The binder covered a patch of β-strands and adjoining loops on a bacterial sulphur oxidation protein SoxZ domain-containing protein. This surface offered nonpolar side chains for packing, two glutamates, and exposed backbone for hydrogen bonding. The binder was a 124-residue nanobody, and both chains are numbered sequentially here, without an antibody numbering scheme.

Target sequence: MKIRVPSSIKKGEEFQVRALVVHPMEIISRDKAGKMIEKNYNFVHTVSAAFNGKEIMRGEMTQSISANPTISFPMVAAEPGKLVITFEDTTGAKHSGSVDIKF

Starting nanobody: QVQLVESGGGLVQAGGSLRLSCAASGFTISSVDPAWFRRAPGKEREFVAAIRWSGGTTFYTDSVKGRFTISRDHAKNTVSLQMNSLRPEDTAVYYCAAVSILGDSGGDYIAFYWGQGTRVTVSA

Computed backbone of the complex, before any changes:
Amino acid sequence: MKIRVPSSIKKGEEFQVRALVVHPMEIISRDKAGKMIEKNYNFVHTVSAAFNGKEIMRGEMTQSISANPTISFPMVAAEPGKLVITFEDTTGAKHSGSVDIKF
Amino acid sequence: QVQLVESGGGLVQAGGSLRLSCAASGFTISSVDPAWFRRAPGKEREFVAAIRWSGGTTFYTDSVKGRFTISRDHAKNTVSLQMNSLRPEDTAVYYCAAVSILGDSGGDYIAFYWGQGTRVTVSA
């Protein structure tokens, strides 16, 4: 997993968080009639962010998103701390990474 | 505190109109692509409309095309949903959301901040 934040972050100022998870993101396959081929598709469906142990963002993802999904969301930090981002897939696996937010 | 606050819900007769509005606090609304979702009684939350803030490209679910219009207000930093020709099946709690629209189709998105919702009831 890769997490990117600006190199210079100021207390109380909005900044963008970008995260990429390495994941195949199986796309729904369909037959000639357009009917979904039944199988257990493996895709990331949820992302969450916790700052200093408190959840600040919980995201829902559509199933058609391509491999190695990237998210971007705005955040404000009132104090320094640890940002943890977790992606959860349909197998129940959790893919986590962290970055320190410093002023 | 990140917040999205909806307003403008209420009771309306079929064929009538309502305008919903959403304001962001704790972040700048132009940093996201705002969207509307809805949850009808006994159903799961479904996508209604989104606008890519940059450039103003709009996306709608098929059942609302031609009746609902999403718009952005740069001066007020708000997003609105104009709902015309309302039908009883439009009855739902409507949620403002901050999304990231991926690609050009509007079918791929990540919805990461949510409002508490405003109730819309359309009577026959």
């Amino acid at each position: 997993m890769k997490i990117r934040v600006p190199s210079s972050i100021k207390k109380g100022e909005e900044f963008q968080v970008r995260a990429l998870v390495v994941h195949p993101m199986e796309i729904i396959s369909r037959d000639k009639a357009g009917k979904m081929i039944e199988k257990n598709y493996n895709f990331v469906h949820t992302v969450s962010a916790a700052f200093n142990g408190k959840e600040i963002m919980r995201g829902e993802m559509t199933q058609s998103i391509s491999a190695n999904p990237t998210i971007s969301f705005p955040m404000v930090a009132a104090e320094p701390g640890k940002l943890v981002i977790t992606f959860e897939d349909t197998t129940g696996a959790k893919h986590s990474g962290s970055v320190d937010i410093k002023f | 505190q990140v917040q999205l606050v909806e307003s403008g819900g209420g009771l309306v007769q079929a064929g009538g109109s309502l305008r919903l509005s959403c304001a962001a606090s704790g972040f700048t609304i132009s940093s996201v692509d705002p969207a509307w979702f809805r949850r009808a009684p006994g159903k799961e939350r479904e996508f209604v409309a989104a606008i890519r803030w940059s450039g103003g490209t709009t996306f709608y679910t098929d059942s609302v095309k031609g009746r609902f219009t999403i718009s952005r207000d740069h001066a007020k930093n708000t997003v609105s949903l104009q709902m015309n020709s309302l039908r009883p099946e439009d009855t739902a709690v409507y949620y403002c959301a901050a999304v990231s629209i991926l690609g050009d189709s509007g079918g791929d998105y990540i919805a990461f901040y949510w409002g508490q919702g405003t109730r819309v009831t359309v009577s026959a």

The nanobody's CDR3 loop ran along target Glu60 to Thr62 and reached the nonpolar residues from Ile71 to Pro74. CDR1 met target Glu14 and Pro74, while framework Arg45 formed a salt bridge with target Glu60.

All structures and outcomes came from computational prediction, not from an assay. Each variant carried substitutions in the binder and was compared with the parent sequence, the best design up to that point.

## Variant 1: p.Tyr109Leu and p.Phe112Leu

Leucines replaced Tyr109, which packed against and hydrogen-bonded to target Thr62, and Phe112, which rested on target Met57, Phe73 and Pro74. The pair was predicted to be highly detrimental to binding. No reliable complex emerged. Lost aromatic surface may have mattered, at either position or both.

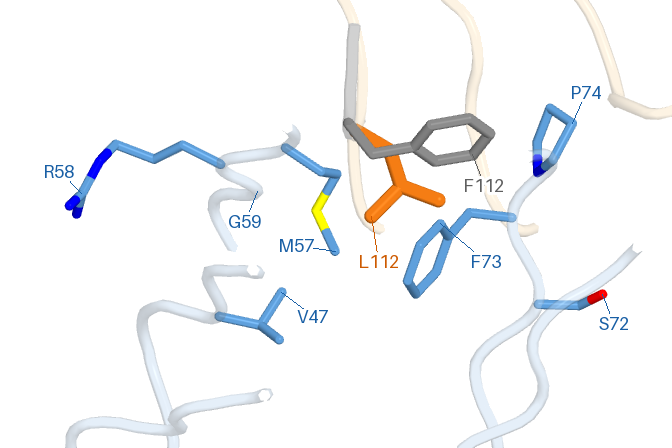
The p.Phe112Leu site near target Met57, Phe73 and Pro74, with the old side chain gray, the new one orange and target residues blue. Only one of the repeated predictions is pictured each time, with dashes for its possible hydrogen bonds; the text follows the consensus of the predictions, so the two can differ.

## Variant 2: p.Tyr109Pro

Proline replaced Tyr109, whose backbone paired with that of target Thr62. In the model, this left the binder much worse at binding, with an uncertain placement. Proline lacks an amide hydrogen and restricts the backbone, so it probably disrupted the pairing.

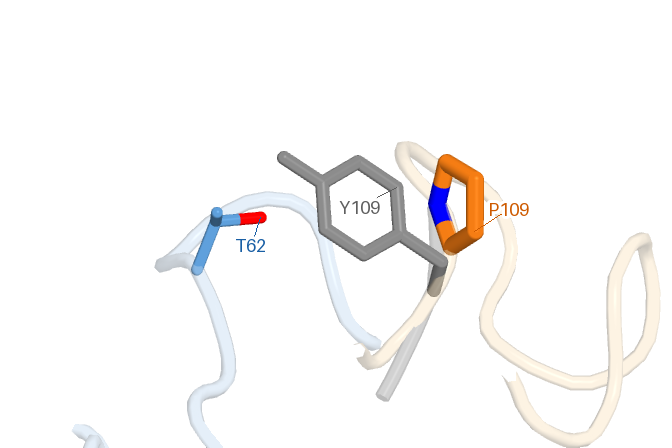
The p.Tyr109Pro site beside target Thr62.

## Variant 3: p.Phe27Leu and p.Ser100Trp

Phe27, which lay against target Pro74, became leucine, and Ser100, which grazed target Ser72, became tryptophan. This variant was expected to bind far less avidly than the parent sequence. It had no dependable orientation on the target. Crowding by tryptophan and loss of the phenyl ring were both plausible causes.

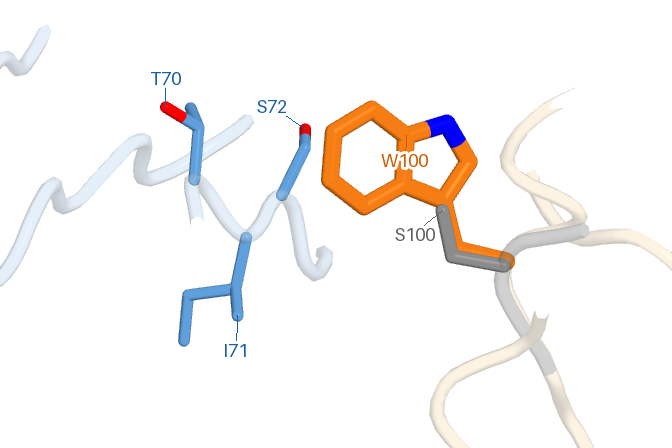
The p.Ser100Trp site near target Thr70, Ile71 and Ser72.

## Variant 4: p.Asp108Phe

Phenylalanine replaced Asp108, which hydrogen-bonded to target Ser64 and packed against Ser64 and Ile65. The computed effect on binding was severely detrimental, and the interface could not be defined. A bulky ring with no hydrogen-bonding group probably suited this target loop poorly.

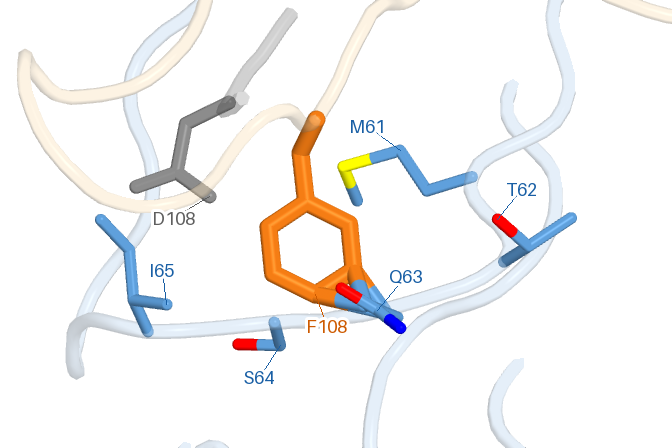
The p.Asp108Phe site with target Met61 through Ile65.

## Variant 5: p.Ile110Tyr and p.Phe112Asp

Ile110, seated on target Met61 and Ile71, became tyrosine, while Phe112, on target Met57, Phe73 and Pro74, became aspartate. The modelled binder appeared much worse at binding. No trustworthy arrangement was found, perhaps because these nonpolar sites tolerated extra bulk or a buried charge badly.

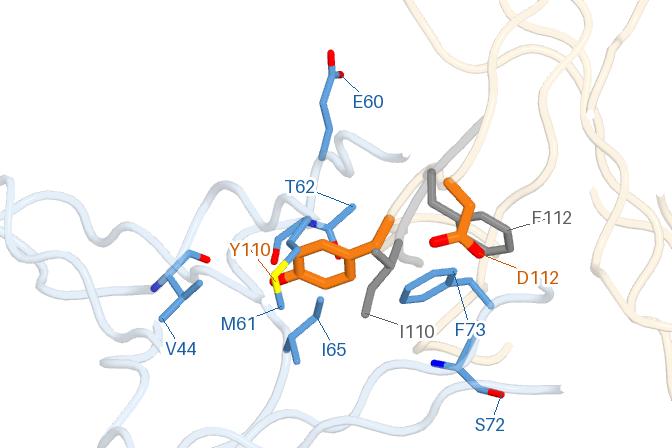
The p.Ile110Tyr and p.Phe112Asp variant laid onto the earlier design's pose, near target Met61, Ile65 and Phe73.

## Variant 6: p.Tyr109Ile and p.Ala111Pro

Tyr109 and Ala111, backbone partners of target Thr62 and Glu60 respectively, became isoleucine and proline. The variant was predicted to bind about as well as the parent sequence, which was retained.

Ile109 lost target Thr62 and only brushed Glu60, whereas Pro111 kept its backbone bond and added packing on target Glu60. Binder Ile110 gained contact with target Gly59 and Ile65, and binder Ser31 bonded to target Gln16. These gains may have offset the losses.

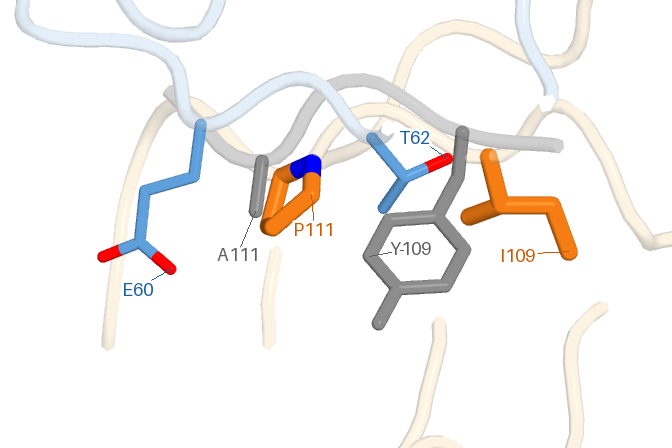
The p.Ala111Pro and p.Tyr109Ile sites beside target Glu60 and Thr62.

## Variant 7: p.Ile110Val

Ile110, in contact with target Met61 and Ile71, was shortened to valine. The substitution was predicted to benefit binding and entered the parent sequence. Valine kept both contacts and also met target Gly59. One carbon fewer probably let this branched, nonpolar residue settle closer to the strand.

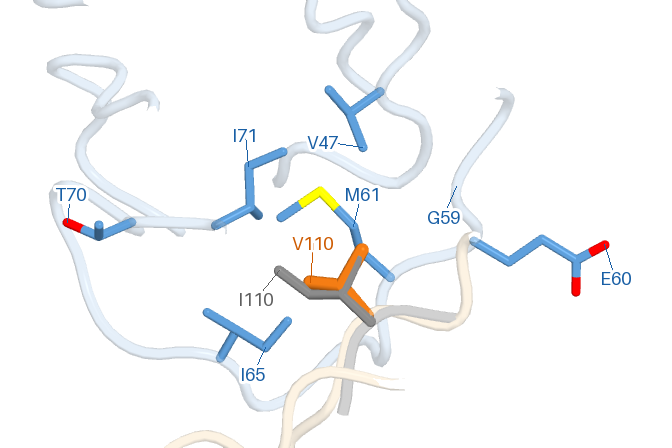
The p.Ile110Val site among target Gly59, Met61 and Ile71.

## Variant 8: p.Ser100Gln

Glutamine replaced Ser100, which had scarcely reached target Ser72. In the model, the binder became better at binding, and the substitution was carried forward. Gln100 packed against target Ile71 and Ser72 and hydrogen-bonded to the Ser72 backbone. Its longer, flexible side chain apparently spanned a gap that serine could not.

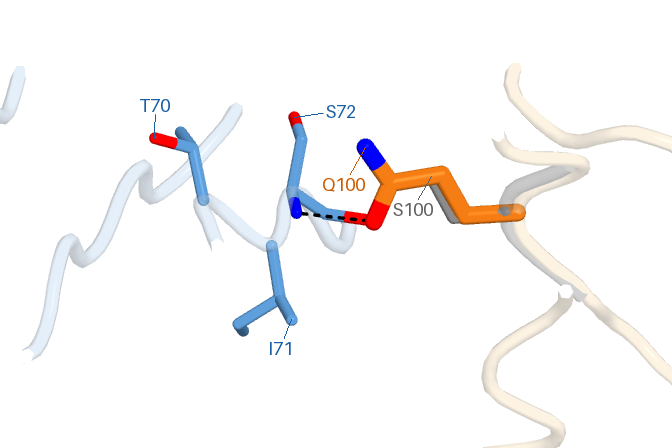
The p.Ser100Gln site near target Thr70, Ile71 and Ser72.

## Variant 9: p.Phe27Trp and p.Val32Tyr

Phe27 and Val32, both touching target Pro74, were enlarged to tryptophan and tyrosine. The variant was expected to bind less avidly than the parent sequence and was set aside.

Tyr32 still met target Pro74, but Trp27 had no stable partner. Binder Thr28 lost its bonds to target Glu14, and binder Phe112 exchanged target Pro74 for Gly59. The larger rings may have displaced CDR1, outweighing a new bond from binder Trp114 to target Glu60.

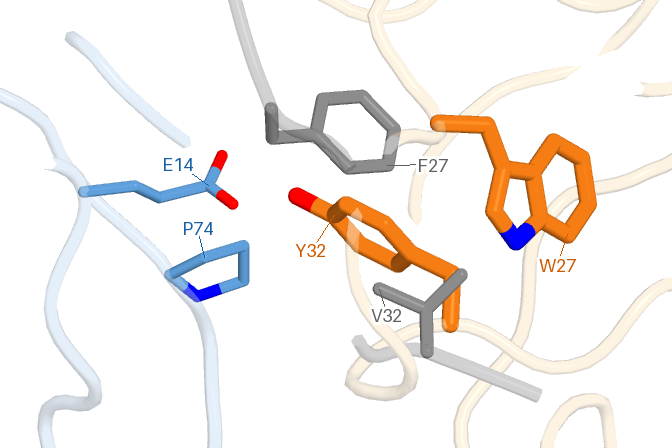
The p.Val32Tyr and p.Phe27Trp sites near target Glu14 and Pro74.

## Variant 10: p.Trp53Arg and p.Asp108Asn

Trp53 in CDR2, which had no persistent target contact, became arginine. Asp108, on target Ser64 and Ile65, became asparagine. Together they were computed to be beneficial for binding, and both joined the parent sequence.

Asn108 preserved the packing and hydrogen-bonded to target Thr62 and the Ser64 backbone, while Arg53 remained unengaged. An amide can donate as well as accept hydrogen bonds, which may have helped, but neither substitution was tested alone.

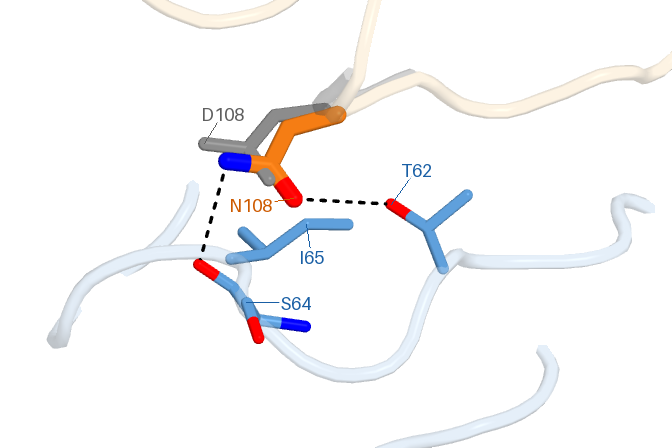
The p.Asp108Asn site beside target Thr62, Ser64 and Ile65.

## Variant 11: p.Tyr109Arg and p.Val110Ile

Tyr109, on target Thr62, became arginine, and Val110, on target Gly59, Met61 and Ile71, reverted to isoleucine. The modelled binder appeared worse at binding, and neither change was kept. Both positions held their contacts, but binder Asn108 lost target Ser64 as binder Gly107 gained a bond to target Thr62. Undoing the favorable valine plausibly contributed.

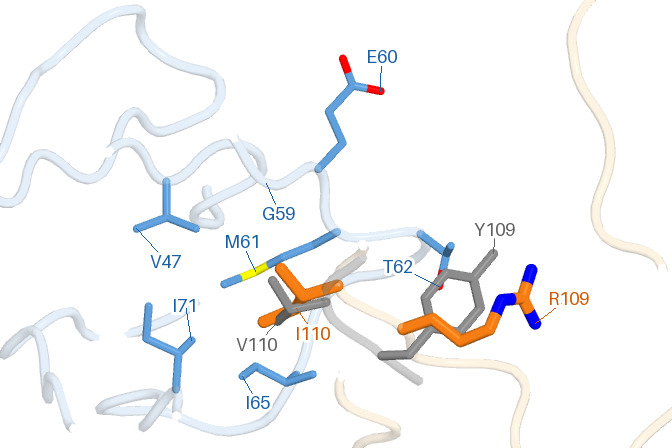
The p.Val110Ile and p.Tyr109Arg sites near target Gly59, Met61, Thr62 and Ile71.

## Variant 12: p.Gly106Pro

Proline replaced Gly106, which made no lasting contact with the target. The variant was predicted to bind about as well as the parent sequence and was not adopted.

Pro106 also stayed free of the target. Other contacts were traded: binder Arg53, for example, bonded to the target Ser72 backbone, while binder Asn108 lost its bond to target Thr62. Such exchanges seemingly cancelled out.

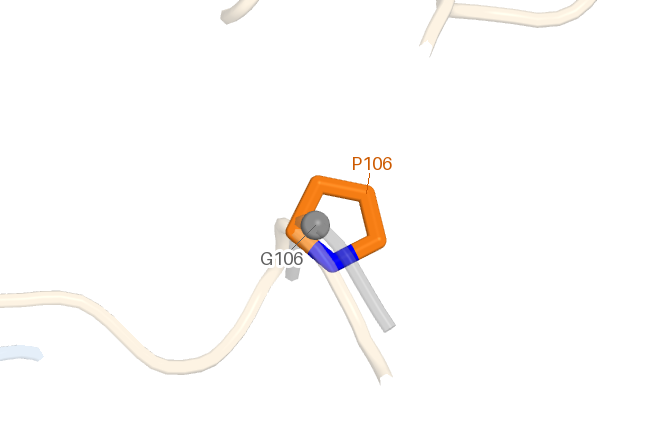
The p.Gly106Pro site, with no target residue close enough to be drawn.

## Variant 13: p.Tyr109Ser

Serine replaced Tyr109, the packing and backbone partner of target Thr62. This was predicted to be strongly detrimental to binding. Ser109 merely skimmed target Glu60 to Thr62 without the backbone bonds, and binder Asn108 lost target Ser64. The large side chain had probably helped hold this stretch of CDR3 in place.

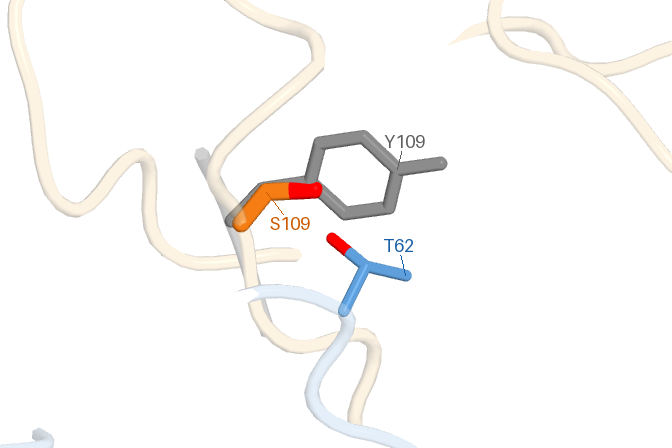
The p.Tyr109Ser site beside target Thr62.

## Variant 14: p.Gly107Pro and p.Tyr109Glu

Gly107, lightly touching target Thr62, became proline, and Tyr109, bonded to the same residue, became glutamate. In the model, the pair left the binder far worse at binding.

Pro107 gained a backbone bond to target Thr62, but Glu109 kept only glancing contacts and binder Asn108 lost its hydrogen bonds. Repulsion from target Glu60 or a stiffened loop could have contributed.

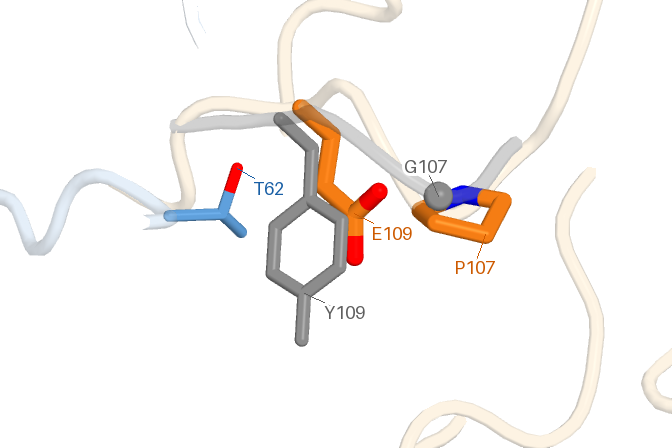
The p.Tyr109Glu and p.Gly107Pro sites beside target Thr62.

## Variant 15: p.Tyr109Phe

This substitution removed only the hydroxyl of Tyr109, which lay against target Thr62. The variant was expected to bind less avidly than the parent sequence. Phe109 preserved the interactions with target Thr62, and the only loss was distant, between binder Phe27 and target Glu14. The contacts did not explain why the hydroxyl mattered.

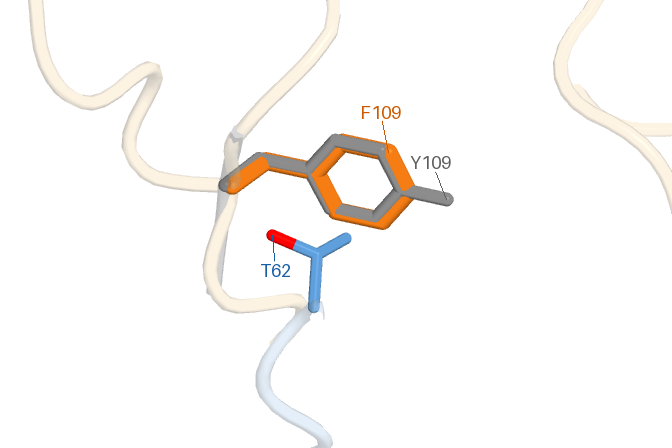
The p.Tyr109Phe site beside target Thr62.

## Variant 16: p.Asn108Asp and p.Tyr113Asp

Aspartates replaced Asn108, which engaged target Thr62, Ser64 and Ile65, and Tyr113, which engaged target Met57 and Pro74. The pair was computed to be neutral for binding, so the parent sequence stood.

Asp108 held target Ser64 and Ile65, but Asp113 disengaged, and binder Phe27 and Arg45 lost their contacts. New bonds from binder Arg53 to target Gln16 and Ser72, and from binder Gly107 to target Thr62, may have compensated.

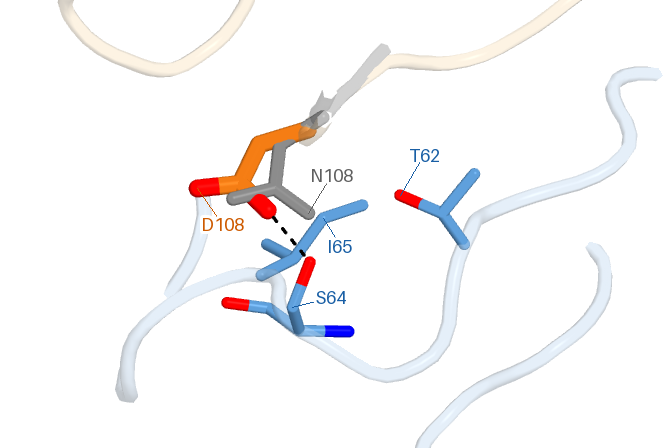
The p.Asn108Asp site beside target Thr62, Ser64 and Ile65.

## Variant 17: p.Phe27Asn and p.Gln100Phe

Phe27, resting on target Glu14 and Pro74, became asparagine. Gln100, by then bonded to the backbone of target Thr70 and Ser72, became phenylalanine. The modelled binder appeared much worse at binding.

Asn27 only grazed target Glu14, and Phe100 packed against target Ile71 and Ser72 without hydrogen bonds. Either loss could have been responsible.

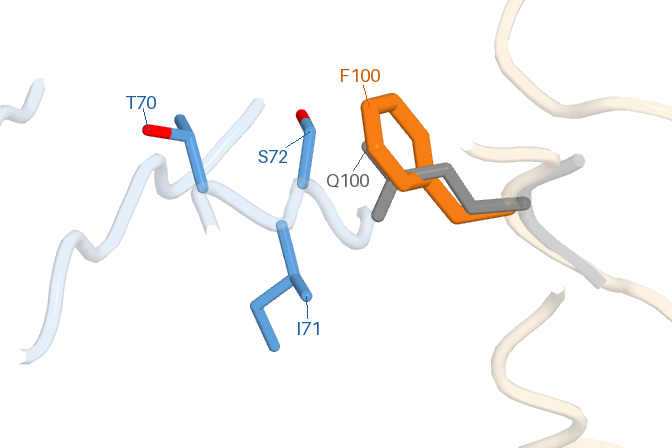
The p.Gln100Phe site near target Thr70, Ile71 and Ser72.

## The resulting design

The best design carried p.Trp53Arg, p.Ser100Gln, p.Asp108Asn and p.Ile110Val. It was predicted to bind far better than the starting nanobody, through a confidently modelled interface.

Final sequence: QVQLVESGGGLVQAGGSLRLSCAASGFTISSVDPAWFRRAPGKEREFVAAIRRSGGTTFYTDSVKGRFTISRDHAKNTVSLQMNSLRPEDTAVYYCAAVQILGDSGGNYVAFYWGQGTRVTVSA

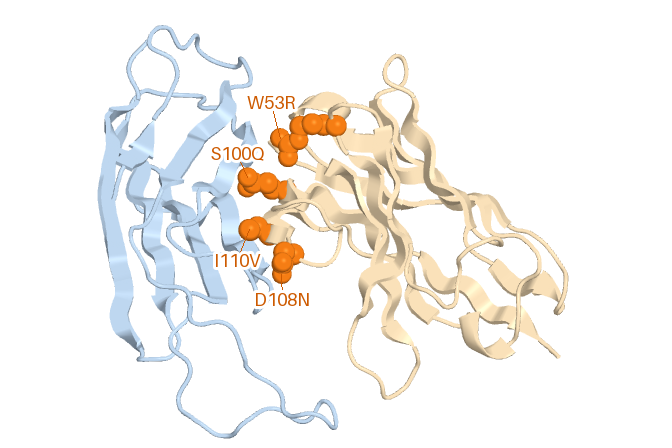
The final complex, with the target pale blue, the binder pale orange and side chains that differ from the start as orange spheres.

The predictions favored a CDR3 whose backbone paired with target Glu60 and Thr62 through binder Ala111 and Tyr109. Tyrosine outperformed every single replacement at 109. Position 110 suited a small branched hydrophobe, and position 100 a long polar side chain able to reach the target backbone. A compact hydrogen-bonding residue, asparagine or aspartate, fitted at 108. Binder Phe27, Val32, Phe112 and Tyr113 covered the nonpolar area around target Pro74, although Tyr113 was dispensable in one pairing, and binder Thr28 and Ser31 supplied polar partners for target Glu14.

The predictions disfavored proline or serine at binder position 109 and phenylalanine at 108. Aromatics at 100 or 110, and replacements of Phe27 or Phe112, also fared poorly, but each came with a second substitution, so their individual costs remained uncertain.